# Nanobody contacts with the UPF0235 protein A2W26_06695

The target was A2W26_06695, a bacterial protein of the UPF0235 family, or possibly one domain of it. The site spanned several strands, a short loop and one face of a helix.

Target sequence: MCVGVRVSPSSSRVEVRGPYGERLKVALSAPPEDNRANHQLEEVLAEWLDVGREQVGVQAGHASRDKVVAFTGIDQAELRTRLERLLRERQERTGAR

Starting nanobody (VHH): QVQLVESGGGSVQAGGSLRLSCAASGSISGISFMGWYRQAPGKQRELVAAIYPFMGPAYADFVKGRFTISRDNAKNTVYLQMNSLKPEDTAVYYCKAGNPFFAISDMSLPYWGQGTQVTVSS

Predicted complex (target, then binder):
Amino acid sequence: MCVGVRVSPSSSRVEVRGPYGERLKVALSAPPEDNRANHQLEEVLAEWLDVGREQVGVQAGHASRDKVVAFTGIDQAELRTRLERLLRERQERTGAR
Amino acid sequence: QVQLVESGGGSVQAGGSLRLSCAASGSISGISFMGWYRQAPGKQRELVAAIYPFMGPAYADFVKGRFTISRDNAKNTVYLQMNSLKPEDTAVYYCKAGNPFFAISDMSLPYWGQGTQVTVSS
């Protein structure tokens, strides 16, 4: 199953930045060159969403800031729950907006 | 099949206010995201504001507190209250509905409204 992501590479912080329309907005420290941002994105999403690294892969948008990330071996309802928790926790840390 | 109908656009002078509405009808049981986008002539469509059931409203940076999105769940309608309007807010405003985060391979058919023109003169 797939999740839409908007990436900000070469950032000073690696973090979820919030929703962006139907996408998850993510800041990454890696530069965009040589798939580095894509590899970092896969790594941090695996960590944040508590899935194995092999369960996460950039499926489309390899050279774009707008990416599609595939997840395998996790139920869609569970993945949605984890994504919503990740965003809710981000919002609590930055104050209600 | 979902229909989205926008209304409330028009012409105002800078500093004025408008309230946009978007009513959703049809097979709406799968919709949890509703939001507003805008497109100025010669530019790409950009997010303005969205409302999410799990965290409430979110706004683009350029909004800077001037716009407020709200939702009437009983009517399946979202509103965009636009205050302190500037000429750069001139655009066609589009309502969008869907299911956030999941890149829908079937989203070859996104649910967009017809658009409503907002014109702000200096």
């Amino acid at each position: 199953m797939c999740v839409g992501v908007r990436v900000s590479p070469s950032s000073s912080r690696v973090e979820v930045r919030g929703p962006y329309g139907e996408r998850l907005k993510v800041a990454l420290s890696a530069p965009p060159e040589d798939n580095r941002a894509n590899h970092q994105l896969e790594e941090v999403l695996a960590e944040w969403l508590d899935v194995g690294r092999e369960q996460v892969g950039v499926q489309a948008g390899h050279a774009s800031r707008d990416k599609v990330v595939a997840f395998t071996g996790i139920d869609q309802a569970e993945l949605r729950t984890r994504l919503e928790r990740l965003l809710r926790e981000r919002q609590e840390r930055t104050g209600a907006r | 099949q979902v229909q989205l109908v926008e209304s409330g656009g028009g012409s105002v002078q800078a500093g004025g206010s408008l309230r946009l509405s978007c009513a959703a009808s049809g097979s709406i049981s799968g919709i949890s995201f509703m939001g507003w986008y805008r497109q100025a002539p010669g530019k790409q469509r950009e997010l303005v504001a969205a409302i999410y059931p799990f965290m409430g409203p979110a706004y683009a940076d350029f909004v800077k507190g001037r716009f407020t999105i709200s939702r009437d769940n009983a009517k399946n309608t979202v509103y965009l209250q636009m205050n302190s309007l500037k000429p750069e807010d001139t655009a066609v405003y589009y309502c969008k509905a869907g299911n956030p985060f999941f890149a829908i391979s079937d989203m070859s058919l996104p649910y967009w409204g017809q658009g409503t023109q907002v014109t702000v003169s200096s």

All structures and outcomes here were computed, and no affinity was measured. Residues are numbered sequentially along each chain, without an antibody numbering scheme. Every mutation was made in the nanobody, on the best design so far, called the current lead.

## CDR3 and the neighbouring CDR1

With F102->I and A103->L, the design was predicted to bind about as well as the start. Isoleucine kept the target's L79 and R80 and reached Q76, but gave up M1, V3 and L83. Leucine, replacing an alanine that only grazed the target's C2, formed a backbone hydrogen bond to it and packed against C2, V3, G4 and V68. Gains and losses may have cancelled, and neither mutation was kept.

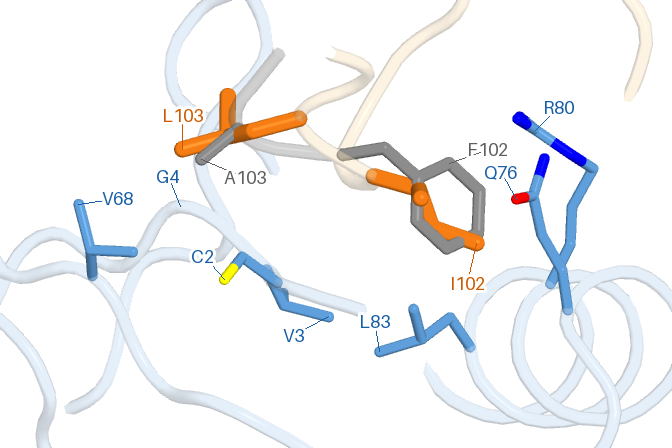
F102->I and A103->L near target C2, V3, V68 and R80, with old side chains gray, new ones orange and target residues blue. Throughout, dashed lines are the polar contacts of just the one model drawn; the text follows the consensus of the predictions, so the two can differ.

Combining F33->I, A97->T, F101->V and F102->H gave far worse predicted binding, with no reliable pose. In the lead, the binder's F33 rested on target G21 and E22, while F101 lay against P19, E22, R23, L24 and L87. Removing these rings along with that of F102 probably cost hydrophobic burial, though no single mutation could be blamed.

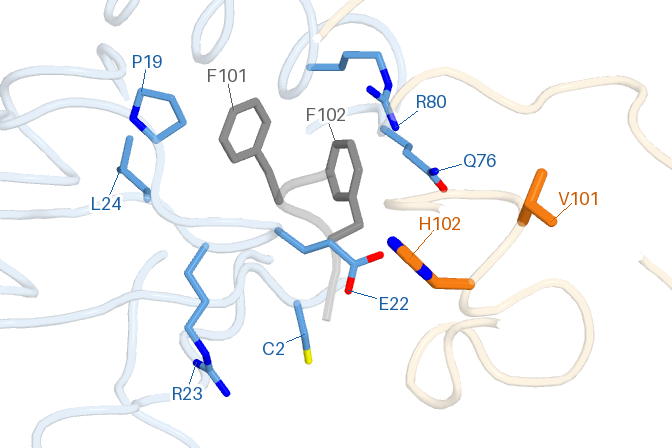
F101->V and F102->H laid onto the earlier pose, near target P19, E22, L24 and R80.

A58->L with F101->G was predicted to bind worse and could not be placed with confidence. The binder's A58 had only brushed target P19. Glycine at 101 removed an extensively packed side chain and may have loosened the backbone that bonded to target G4 and E22, but the leucine could also have contributed.

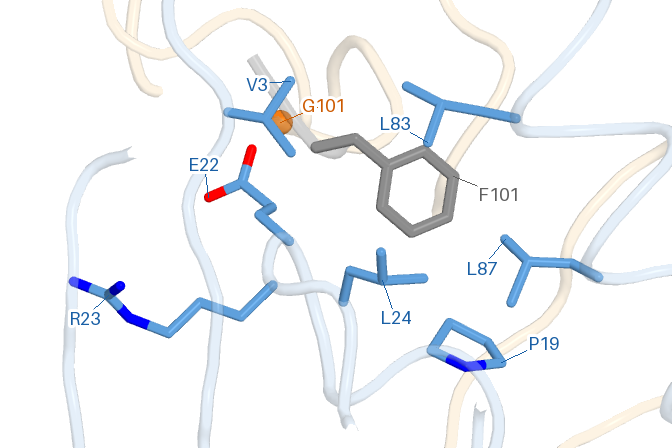
F101->G beside target P19, E22, L24 and L87.

Predicted binding was far worse for F33->Y plus M55->K, and the pose was uncertain. A hydroxyl was added to the ring lying on target G21 and E22, and a charge replaced the methionine against target P19 and Q91. Either polar group might have been costly to bury.

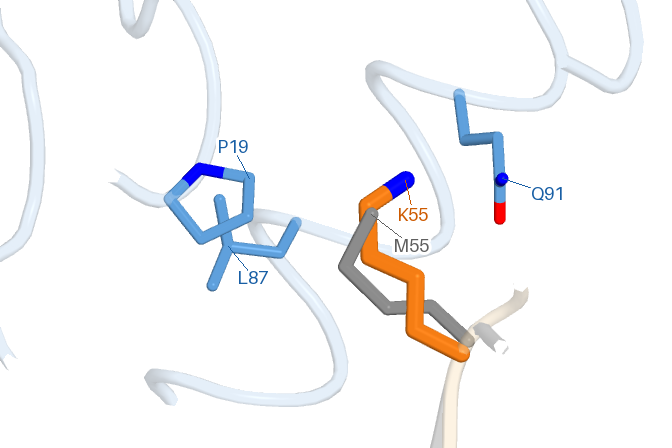
M55->K laid onto the earlier pose, near target P19, L87 and Q91.

## CDR2 and the target's G21–E22 loop

F54->Q with A103->Y left predicted binding about the same, and the start remained the lead. Glutamine barely reached target Q91, whereas phenylalanine had packed on E84 and L87 and bonded to R88 through its backbone. Tyrosine gained a backbone bond to target C2 and contact with V68, while the binder's M55 picked up target L87, perhaps compensating.

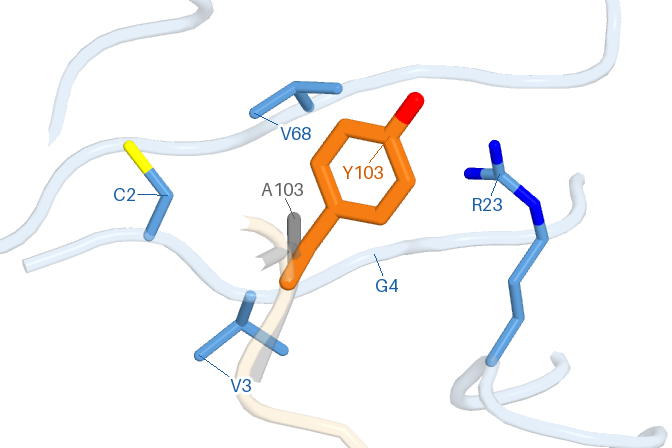
A103->Y near target C2, V3, G4 and V68.

The design carrying Y52->F and F101->N was predicted to bind far worse, without a dependable pose. The binder's Y52 had packed on target P19 and G21 and hydrogen-bonded to the G21 backbone. Phenylalanine lacked its hydroxyl, and asparagine put a small polar group near target L24 and L87, so both were plausible causes.

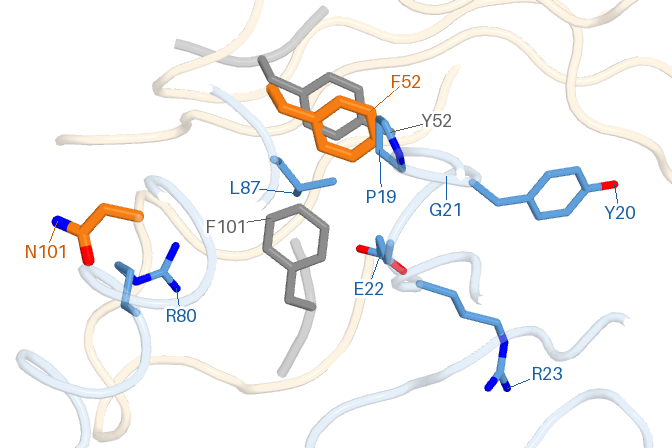
Y52->F and F101->N laid onto the earlier pose, near target P19, G21, E22 and L87.

On its own, F33->K made predicted binding far worse and left no trustworthy pose. Lysine might have paired with the target's E22, but the binder's K96 already did. The result suggested that the G21–E22 loop was better served here by a flat, nonpolar ring.

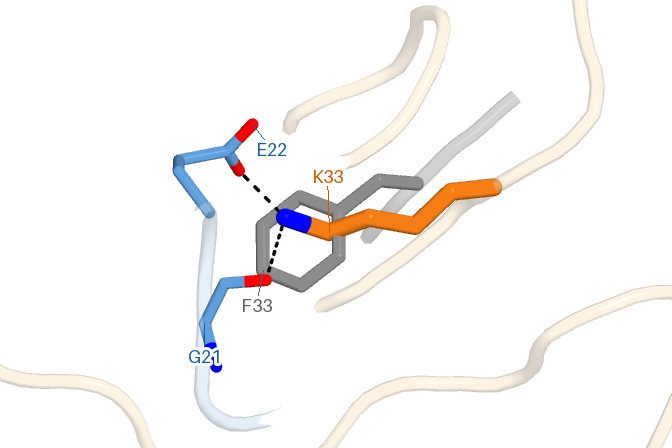
F33->K beside target G21 and E22.

M55->Y, A58->S, F102->I and A103->L together were predicted to bind better, and all were carried into a new lead. Tyrosine kept target P19 and exchanged Q91 for L87, and serine added a hydrogen bond to the target's G21 backbone. I102 lay on the target helix, L103 engaged the C2–G4 strand, and the binder's Y37 bonded to target E22, although F54 lost its bond to R88. Since the CDR3 pair had been neutral alone, the gain probably involved the CDR2 mutations.

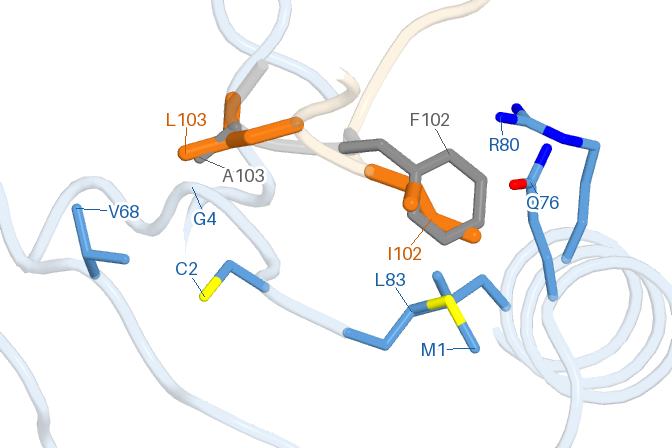
F102->I and A103->L near target C2, G4, V68, R80 and L83.

Y59->L was predicted to bind worse than this lead. The tyrosine had only skimmed target Y20, and leucine made no steady contact, so the contacts did not explain the loss.

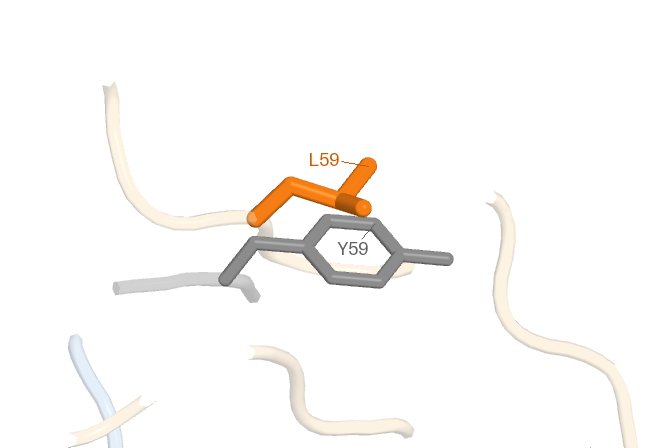
Y59->L, with no target residue close enough to draw.

## The target helix and the interface rim

P100->L was predicted to bind better and became the current lead. Like proline, leucine packed on target E22 and bonded to R80 through its backbone. Nearby, the binder's Y52 gained a hydrogen bond to the target's Y20 backbone and F101 reached L83, while I102 lost target L79 and L83. Releasing proline's backbone constraint may have let the loop settle more favorably.

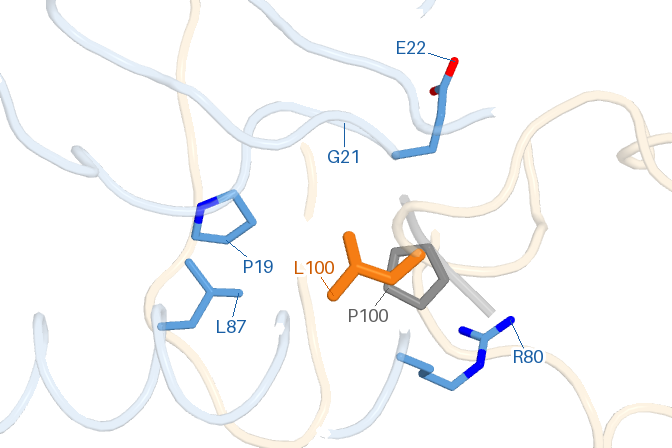
P100->L near target E22, R80 and L87.

Far worse binding was predicted for Y59->N. Asparagine made no steady target contact, but the binder's Y52 lost its bond to target Y20, and other contacts rearranged. As leucine had also fared poorly, the tyrosine may have supported CDR2 from within the nanobody.

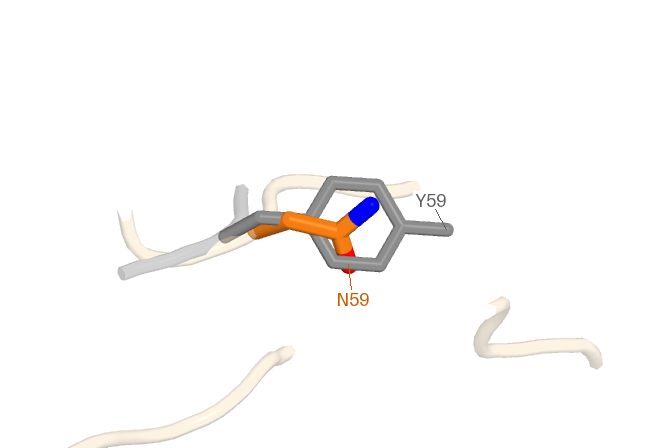
Y59->N, with the old binder laid onto the new pose and no target residue close enough to draw.

F54->G, L100->R, L103->F and D106->Y produced a design predicted to bind far worse. The pose shifted, with R100 forming a salt bridge to target E84, F103 moving from the C2 strand to E22, R23 and L87, and Y106 bonding to Q76. G54 remained marginal. The new contacts apparently did not replace those lost, including the binder's F33 packing and F101 backbone bond with target E22.

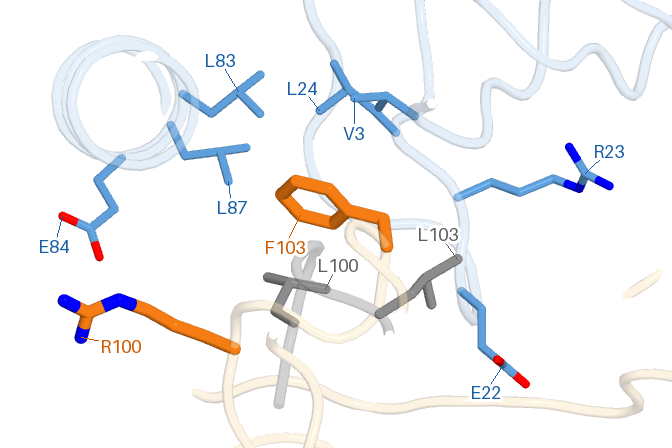
L100->R and L103->F near target E22, R23, E84 and L87, with the old binder laid onto the new pose.

G30->S made no real difference to predicted binding and was not kept. Neither residue touched the target steadily, which fitted a position outside the interface.

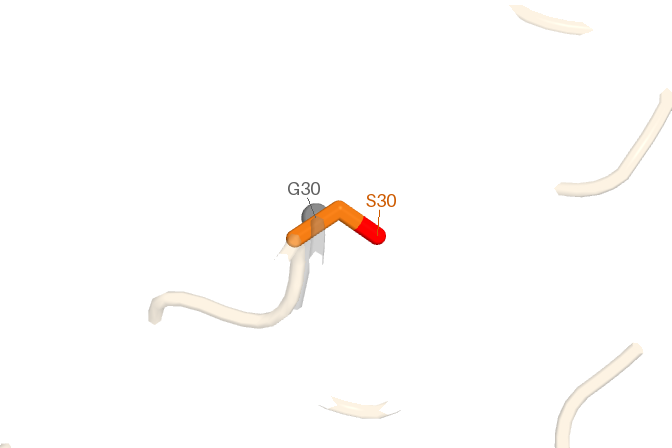
G30->S, with no target residue close enough to draw.

After Y55->T, the design was predicted to bind far worse. Threonine kept target P19 and hydrogen-bonded to Q91 but no longer reached L87, and the binder's Y52 lost its bond to target Y20. A large side chain spanning P19 and L87 seemed more valuable than the new polar contact.

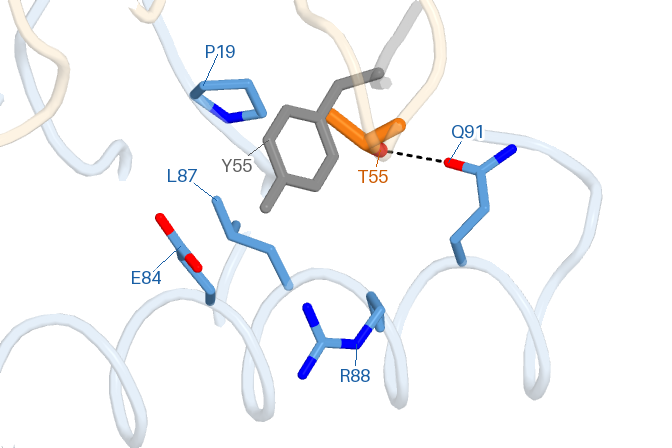
Y55->T near target P19, L87 and Q91.

L103->F was predicted to bind about as well as the lead, which stayed unchanged. Phenylalanine kept only target V3, losing the backbone bond to C2 and packing on G4 and E22. This position appeared tolerant, and its contacts were a poor guide to the outcome.

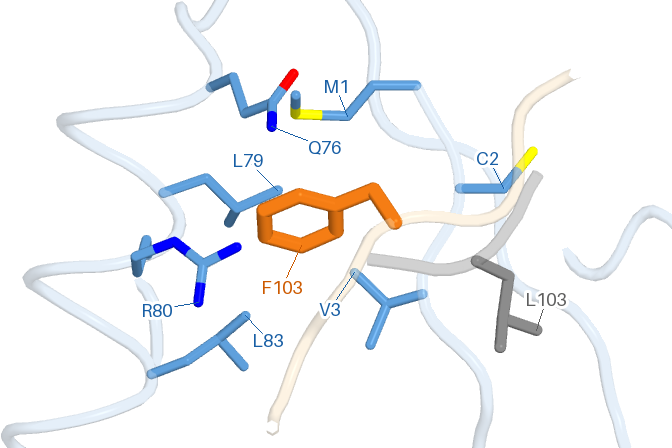
L103->F near target M1, C2, V3 and L83.

F54->K with N99->M was predicted to bind better, and both joined the lead. Where phenylalanine had grazed target Q91, lysine bonded to it through its backbone. Methionine, like asparagine, scarcely touched target E22. The binder's D61 also gained a salt bridge to target K25. Lysine may have suited a rim near the target's acidic E84, but the mutations were not tested separately.

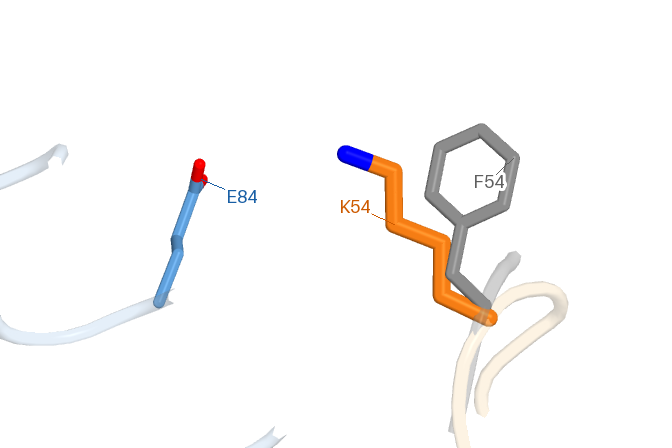
F54->K near target E84.

The pairing of F33->L and L100->K was predicted to bind far worse. L33 kept target E22 but lost G21, and K100 traded packing on E22 and L87 for a positive charge close to target R80. The pose shifted, and the binder's F101 lost target L24 and its backbone bond to E22. Repulsion and the missing ring could both have contributed.

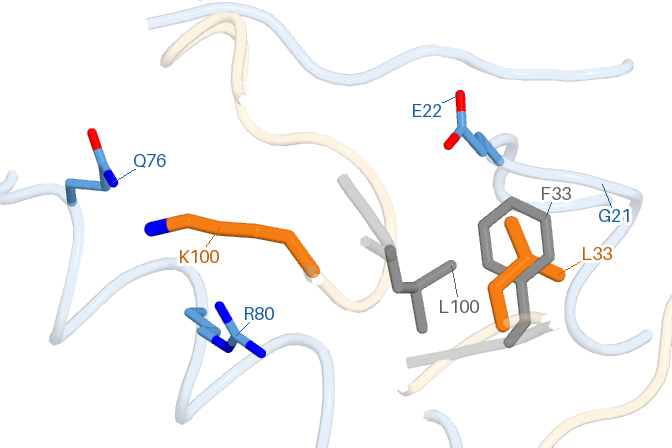
F33->L and L100->K near target G21, E22 and R80, with the old binder laid onto the new pose.

## The whole interface

The best design carried F54->K, M55->Y, A58->S, N99->M, P100->L, F102->I and A103->L. It was predicted to bind far better than the start, with a confidently modelled interface.

Final sequence: QVQLVESGGGSVQAGGSLRLSCAASGSISGISFMGWYRQAPGKQRELVAAIYPKYGPSYADFVKGRFTISRDNAKNTVYLQMNSLKPEDTAVYYCKAGMLFILISDMSLPYWGQGTQVTVSS

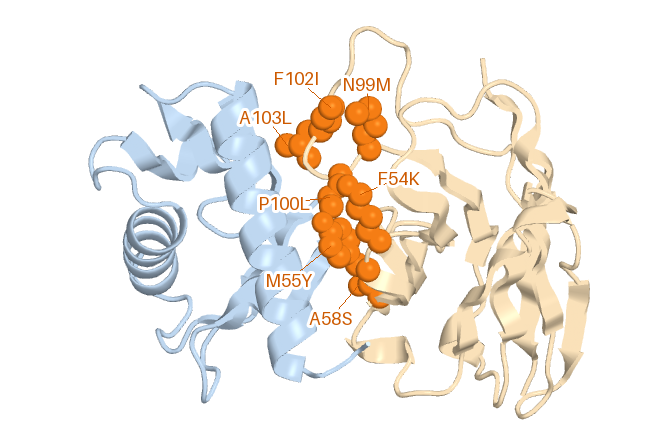
The final complex, with the target pale blue, the binder pale orange and side chains that differ from the start as orange spheres.

The predictions favored enclosing the target's P19–E22 stretch, with the binder's F33 and L47 packed against it, Y52 and S58 bonded to its backbone, and K96 paired with E22. They also favored large, mostly nonpolar side chains toward target L87: tyrosine at binder position 55, leucine at 100 and phenylalanine at 101, which also covered target L24 and L83. Binder positions 54, 102 and 103 were more forgiving.

The predictions argued against lysine at binder position 33, threonine at 55 and replacing Y59, despite its slight contact. Other replacements of F33, loss of F101 and positive charge at 100 also looked unfavorable, though these were seen only alongside other mutations.